Shaping a Nanobody Against a Bacterial Sulfurtransferase

Let's begin with an aspartate. It sits on a helix of our target, a bacterial sulfurtransferase, where its charge stands out among neighbouring valine, phenylalanine and tryptophan side chains. Facing it is our binder, a nanobody of 115 residues.

Here is the target: MAILDGGLGKWIAEQRPVESGWPAPPAGHFTARRGGMAVADKQQMLDNLSSRAAQVVDARSISRFTGDDPEPRPGMASGHIPGAVCLPYASLFAHDGTWHDREELRRRFIAAGVDLDRPVITTCGSGVTAADLLFALHLLGKQDVTLYDGSWSEWGADPATPKATGHA

Here is the starting nanobody: QVQLQESGGGLVQAGGSLRLSCAVSGIDASRKPMYWYRQAPGKQRELVAIIFPGGETFYADSAKGRFTISRDNTKNTVYLQMDNLKPEDTAVYYCNANVRDVEYWGQGTQVTVSS

Here is the predicted structure of the unmutated complex.
Amino acid sequence: MAILDGGLGKWIAEQRPVESGWPAPPAGHFTARRGGMAVADKQQMLDNLSSRAAQVVDARSISRFTGDDPEPRPGMASGHIPGAVCLPYASLFAHDGTWHDREELRRRFIAAGVDLDRPVITTCGSGVTAADLLFALHLLGKQDVTLYDGSWSEWGADPATPKATGHA
Amino acid sequence: QVQLQESGGGLVQAGGSLRLSCAVSGIDASRKPMYWYRQAPGKQRELVAIIFPGGETFYADSAKGRFTISRDNTKNTVYLQMDNLKPEDTAVYYCNANVRDVEYWGQGTQVTVSS
Repeated sequence: MAILDGGLGKWIAEQRPVESGWPAPPAGHFTARRGGMAVADKQQMLDNLSSRAAQVVDARSISRFTGDDPEPRPGMASGHIPGAVCLPYASLFAHDGTWHDREELRRRFIAAGVDLDRPVITTCGSGVTAADLLFALHLLGKQDVTLYDGSWSEWGADPATPKATGHA
Repeated sequence: QVQLQESGGGLVQAGGSLRLSCAVSGIDASRKPMYWYRQAPGKQRELVAIIFPGGETFYADSAKGRFTISRDNTKNTVYLQMDNLKPEDTAVYYCNANVRDVEYWGQGTQVTVSS
């Protein structure tokens, strides 16, 4: 099983780390799996806005999710994918840096608005911390988790994609 | 200031091994998830491995059984041991960390596997 091994989802030497320092993947790229992990592309995320087949969970800080803080990269919109809920990746870990136990992880996902019986797509700024949400869900035994690796660096940079602010 | 510096890449024949290092400064690598990614020419960046606080590890299917991520906390350094290398492992390999919603990437180290 790829629970612990089905991993996740640019560059060229001069890339800067702060602005998601990693080039966005090409728009419209399709891959059902990358490195043994289910990955969604932007078109699948656009389709999901209507189908609501999966719940979108965003690992960024609440203030970036709501749009109260700007994105660190210039030219990128504030906010989140419409309909997403926010569970910042840092909340998955106890003060000592270890994972919260299974029951605490479950409570935090439920409190964030996740129905653990339905499919989940995880996202974040650039696809990196979305893997932490995916692994936390795998620790809870959930298998139907997909990663949007383009994340906000792709979605927020595209003027055609819809955005939401606040907690909705 | 958080900095990540990869080293250990190079040219190696198929079936060979390399050990990549990611020297970390500005954060304690033992208290954050640390990632290895790679990007082959003409392909999207893909995750290779993760090491979490507490030592749990995760591997992409392409790496499983051949690659080992580890961390030396006394040197604040993350490693990727790559064994039984194949030409399809040819890529630039990157170390990554996220700190307070800011992503940090190294400059990358080239791995080239010849047949």

Nothing here is measured: every structure and effect on binding is a prediction model's guess, presumably a reasonable one. Numbering runs sequentially along each chain, without an antibody scheme. Every mutation is made in the best nanobody so far, which I call the template.

Trial 1 makes V99->W and D101->I in CDR3. V99 only grazes target Y89, while D101 hydrogen-bonds to target S61 and forms a salt bridge with R64. The prediction classes this mutant as strongly affinity-reducing, with no reliable placement on the target. Isoleucine cannot replace those polar side-chain interactions, which may explain the loss, though the bulky tryptophan could also contribute.

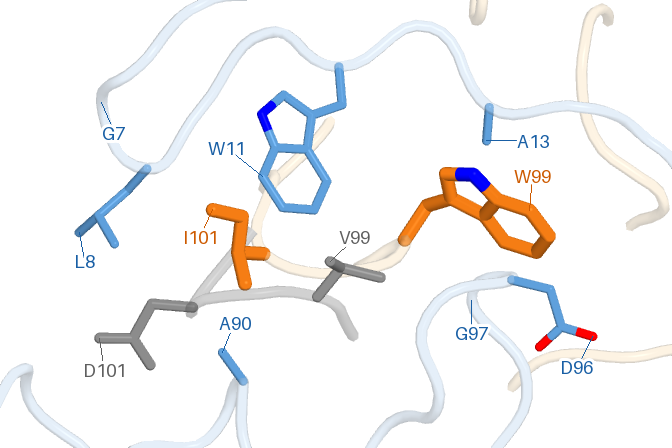
D101->I and V99->W are shown with target residues including W11, A90 and D96, with old side chains gray, new ones orange and the target blue. Dashes in these pictures mark polar contacts in a single prediction; the description keeps to bonds found in a majority of the models.

Trial 2 makes D101->E alone, changing that same partner of target S61 and R64. The predicted grip stays about as it was, so we keep the template. The pose shifts and binder N98 stops resting against target Y89, but glutamate preserves the hydrogen bonding to S61 and the salt bridge. Apparently either acid can serve here.

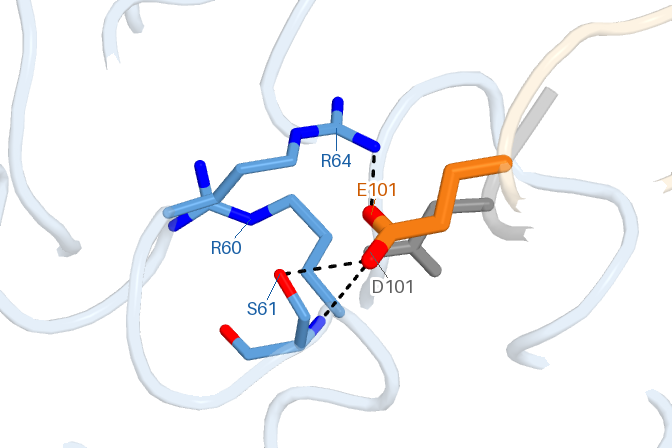
D101->E is shown with target R60, S61 and R64.

Trial 3 makes T57->L and Y59->Q in CDR2, where neither original residue steadily touches the target. The pair has a roughly neutral influence on modelled binding and is set aside. In a shifted pose, the L57 backbone hydrogen-bonds to target W11, and Q59 brushes target M1 and K10. New contacts, then, need not bring a gain.

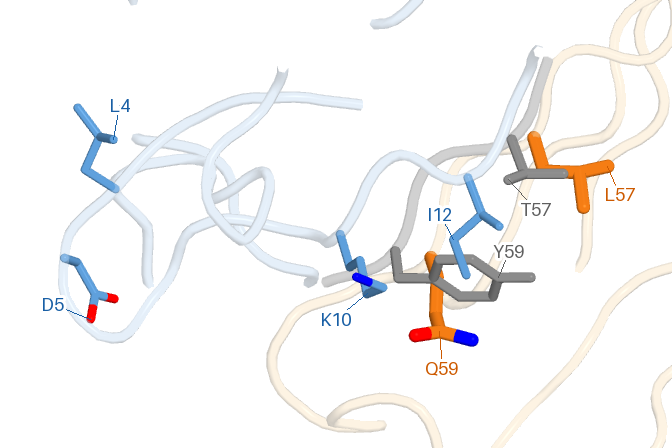
Y59->Q and T57->L appear with target L4, D5, K10 and I12.

Trial 4 combines Y59->F and V99->F. Y59 has no steady partner, and V99 just reaches target Y89. The computed change in binding is a decrease. No dependable pose emerges, so contacts cannot tell us why, although a large ring at position 99 has now appeared in both losing pairs.

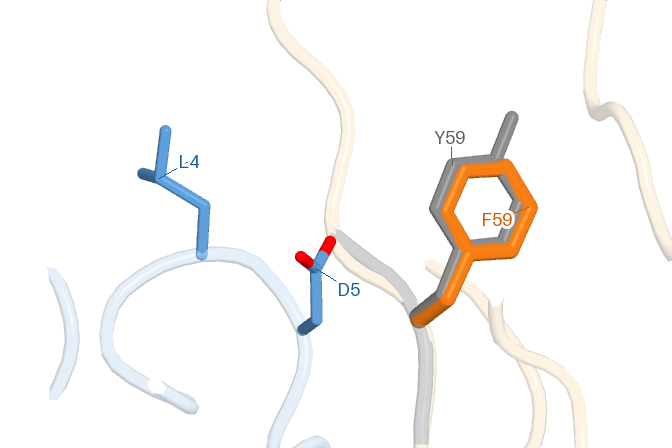
Y59->F is laid onto the template's pose, with target L4 and D5.

Trial 5 makes Y35->E and T57->N. Y35, in CDR1, lies against target V128 and hydrogen-bonds to D132, our opening aspartate; T57 has no lasting contact. This mutant is predicted to be sharply affinity-reducing, and its pose is uncertain. I suspect the cost lies in removing a ring and setting one acid against another, but the pair does not isolate that.

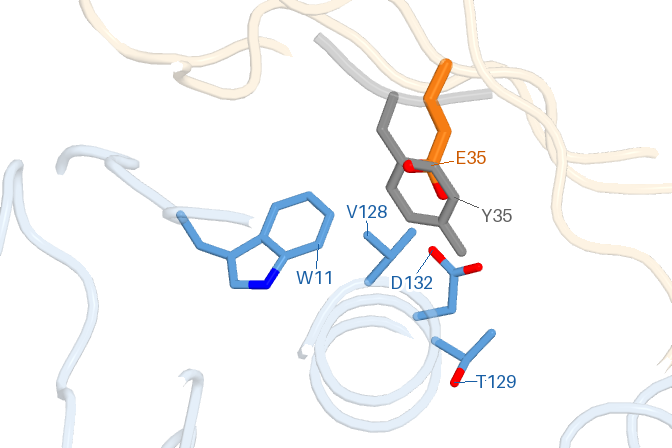
Y35->E is shown with target W11, V128, T129 and D132.

Trial 6 alters CDR3 by V102->A and Y104->I, at positions without steady target contacts. The modelled grip loosens, and no convincing complex forms. The contacts offer no explanation; perhaps these residues help the loop hold its shape.

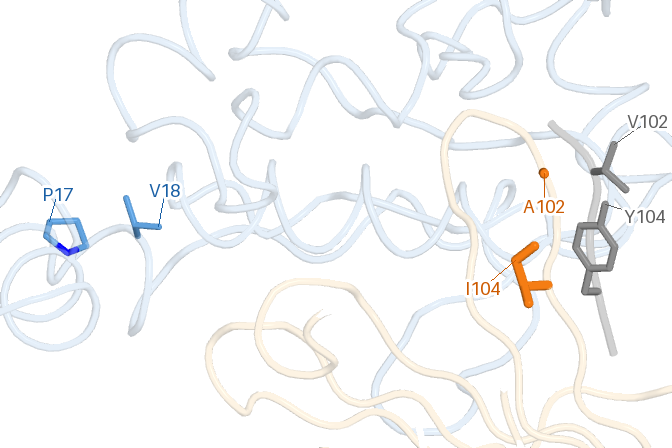
Y104->I and V102->A appear with target P17 and V18.

Trial 7 makes F58->R and Y59->L in CDR2. F58 nestles against target M37 and F135, while Y59 has no regular partner. Together the mutations disfavor binding in the prediction, leaving the pose unresolved. A charged arginine plausibly suits that greasy patch poorly, though the leucine may share the blame.

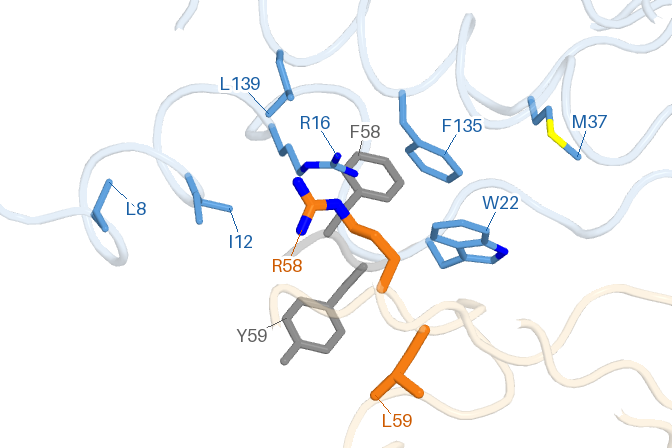
F58->R and Y59->L are shown with target residues including W22, M37 and F135.

Trial 8 makes F58->W alone, enlarging the ring that meets target M37 and F135. Predicted binding decreases, and there is no trustworthy pose to inspect. Being aromatic seems insufficient here, and the space may fit phenylalanine better. Our template is still the starting design.

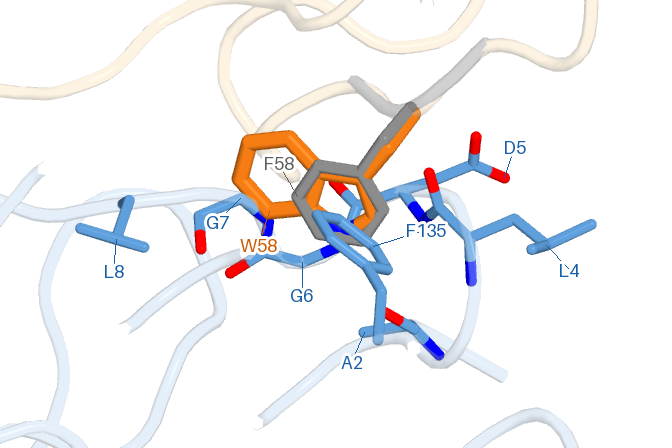
F58->W is laid onto the template's pose, with target residues including L4, L8 and F135.

Trial 9 makes F52->Y. This CDR2 phenylalanine sits among target F93, W99, D132 and F135. The mutant is classed as affinity-enhancing in the prediction and becomes the template. Tyrosine keeps touching F93, W99 and D132 and adds a hydrogen bond to that aspartate. As the pose shifts, its contact with F135 lapses, as does that of binder P53 with target F93. The likely benefit is a hydroxyl that satisfies an acid in otherwise oily surroundings.

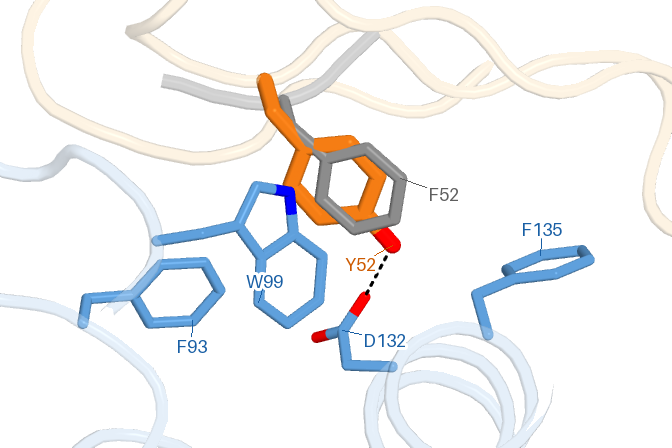
F52->Y is shown with target F93, W99, D132 and F135.

Trial 10 makes P33->L in CDR1, where the proline leans on target F93. The predicted grip loosens greatly, and the nanobody finds no settled position. Leucine is also hydrophobic, so I infer that proline's compactness or its restraint on the backbone matters.

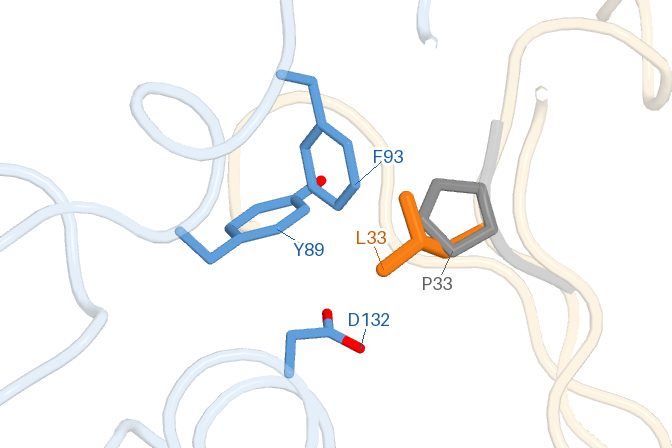
P33->L is laid onto the template's pose, with target Y89, F93 and D132.

Trial 11 pairs N98->I with D101->E. N98 touches target Y89 and T129, with a backbone hydrogen bond to Y89, and D101 engages target S61 and R64. The pair favors binding in the model, and both mutations enter the template. In the adjusted pose, I98 reaches target V128 as well as Y89 and T129, E101 keeps the aspartate's partners, and binder R31 settles against target D96. Since D101->E alone was neutral on an earlier template, isoleucine's hydrophobic fit is the likelier source of the gain.

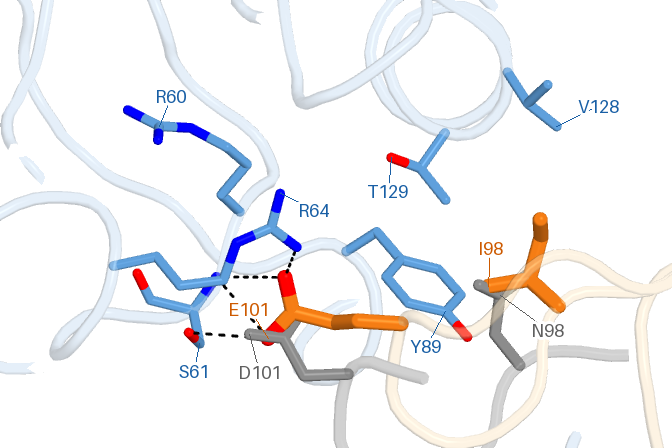
D101->E and N98->I appear with target S61, R64, Y89, V128 and T129.

Trial 12 makes P53->A and R100->D. P53 rests on target G97, and R100 has no steady contact. The computed change in binding is an increase, so we carry both forward. The pose shifts, A53 meets target G97 and T98, and binder F58 picks up target W22, while D100 remains without a steady partner. A more pliable CDR2 may seat better, or the charge reversal may act at a distance; we cannot separate the two.

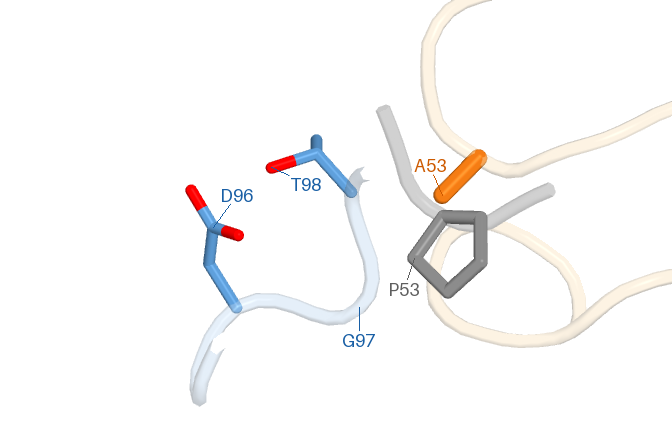
P53->A is shown with target D96, G97 and T98.

Trial 13 makes G54->D, replacing a glycine that only skims target T98. The mutant comes out roughly affinity-neutral in the prediction, and glycine stays. The aspartate contacts target T98 and W99 and hydrogen-bonds to the W99 backbone, but the pose moves and binder F58 loses target W22. Gain and loss may simply cancel.

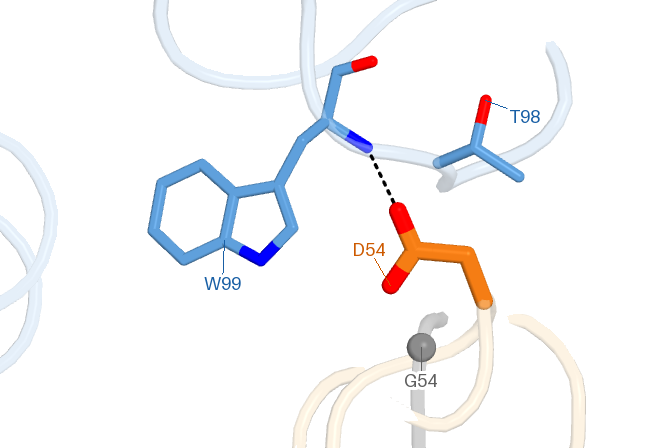
G54->D is shown with target T98 and W99.

Trial 14 makes Y52->F and E101->G. In this template, Y52 lies among target F93, W99 and F135 and hydrogen-bonds to D132, while E101 holds target S61 and R64. The modelled grip becomes much looser. F52 keeps the aromatic neighbours but loses D132, and G101 makes only faint contact with target R64 and Y89. With the shift in pose, binder D61 also loses its backbone hydrogen bond to target G35. Stripping polar anchors from both loops probably accounts for the drop, in unknown shares.

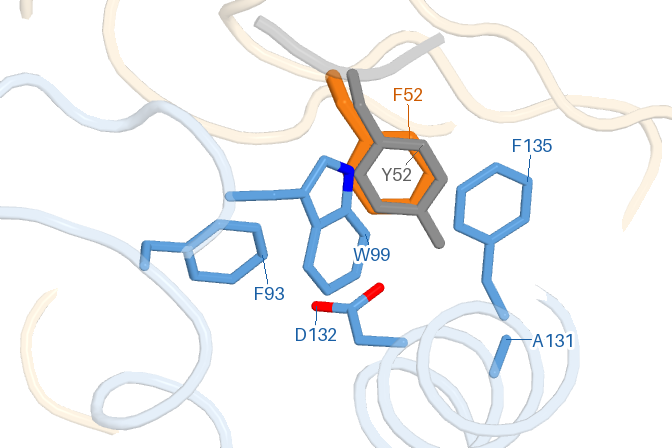
Y52->F appears with target F93, W99, A131, D132 and F135.

Trial 15 makes R31->E and E56->A. R31 hydrogen-bonds to the backbone of target H95 and touches D96, while E56 lies along target W99 and F135. These mutations are predicted to disfavor binding. In the altered pose, E31 hardly reaches target D96 and G97, and A56 just grazes W99. Repulsion from D96 and the loss of cover over the aromatic rings are both plausible causes.

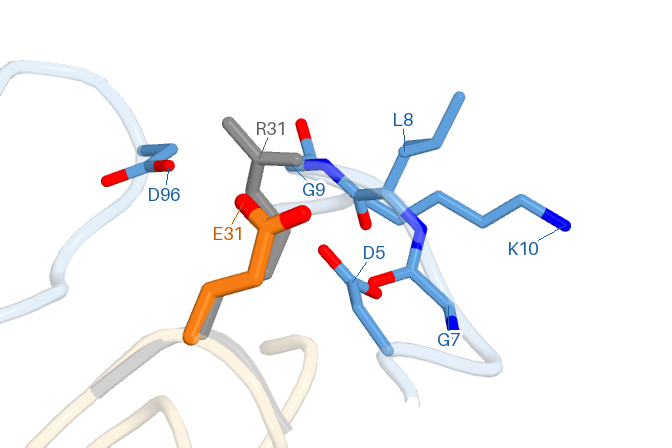
R31->E is shown with the old binder laid onto the new pose, and target residues including D5, K10 and D96.

Trial 16 makes E103->Y, at a CDR3 glutamate that hydrogen-bonds to target S126. Expected binding decreases. Yet tyrosine still bonds to S126 and adds packing against it and target V128, so the local contacts do not explain the result. The cost may lie elsewhere, since the pose shifts and binder F58 parts from target W22.

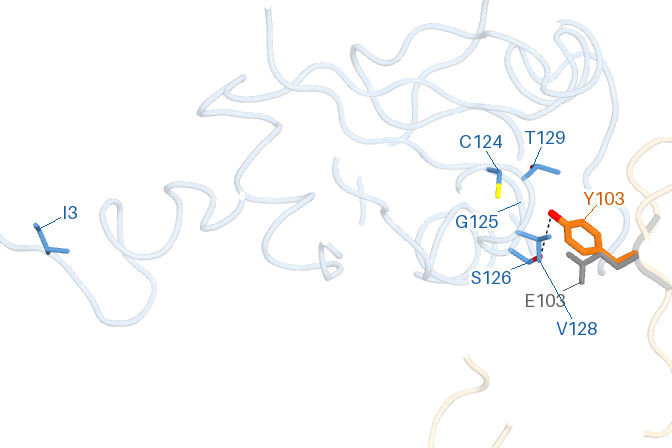
E103->Y is shown with target residues including S126, V128 and T129.

Trial 17 makes I50->Y and A53->D in CDR2. I50 lightly touches target A131 and D132, and A53 sits against target G97 and T98. The prediction puts this mutant down as strongly affinity-reducing, without a credible pose. Tyrosine might crowd the target helix, or aspartate might be awkward so close to the target loop.

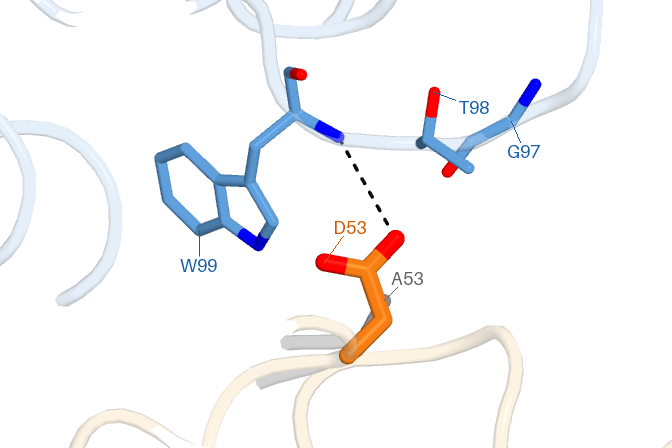
A53->D is shown with target G97, T98 and W99.

Trial 18 makes I98->N and E103->R. I98 fits against target Y89, V128 and T129, its backbone bonded to Y89, and E103 bonds to target S126. The computed grip slackens greatly. In the shifted pose, N98 merely brushes Y89 and T129, and R103 lies on V128 without the bond to S126. Losing hydrophobic fit and a hydrogen bond together probably unseats CDR3, though neither mutation is tested alone.

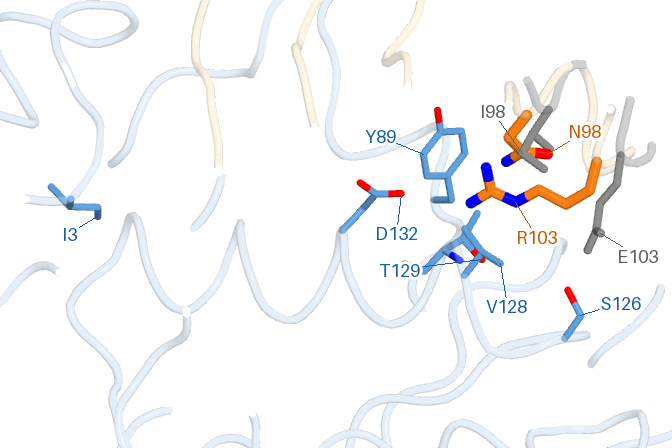
E103->R and I98->N appear with target residues including Y89, S126, V128 and T129.

The best design overall is therefore the template left by trial 12. It carries F52->Y, P53->A, N98->I, R100->D and D101->E, has a confidently modelled interface, and is predicted to bind far better than the starting nanobody.

Here is its sequence: QVQLQESGGGLVQAGGSLRLSCAVSGIDASRKPMYWYRQAPGKQRELVAIIYAGGETFYADSAKGRFTISRDNTKNTVYLQMDNLKPEDTAVYYCNAIVDEVEYWGQGTQVTVSS

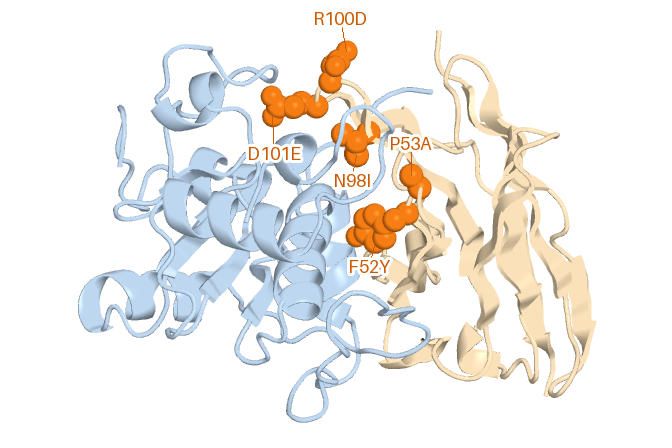
The whole final complex is shown with the target pale blue, the binder pale orange and the side chains that differ from the start as orange spheres.

So what does this target want? At the centre, the predictions favor tyrosines at binder positions 35 and 52, whose rings cover hydrophobic surface while they hydrogen-bond to target D132. Around them, they favor closely fitting nonpolar side chains: proline at 33 against target F93, phenylalanine at 58 against target W22 and F135, and probably isoleucine at 98 against target Y89, V128 and T129. For polar anchors, they favor either acid at 101 for target S61 and R64, and glutamate at 103 for target S126. Binder R31, A53, E56 and D100 also belong to the preferred design, though their support comes only from paired mutations.

The predictions argue against extra bulk at binder positions 33, 58 and 103. More tentatively, they discourage large rings at 99, acids facing target D132 or D96, and giving up the acid at 101. They also suggest judging any new contact by the whole interface, because a gain at one position can come with a loss at another.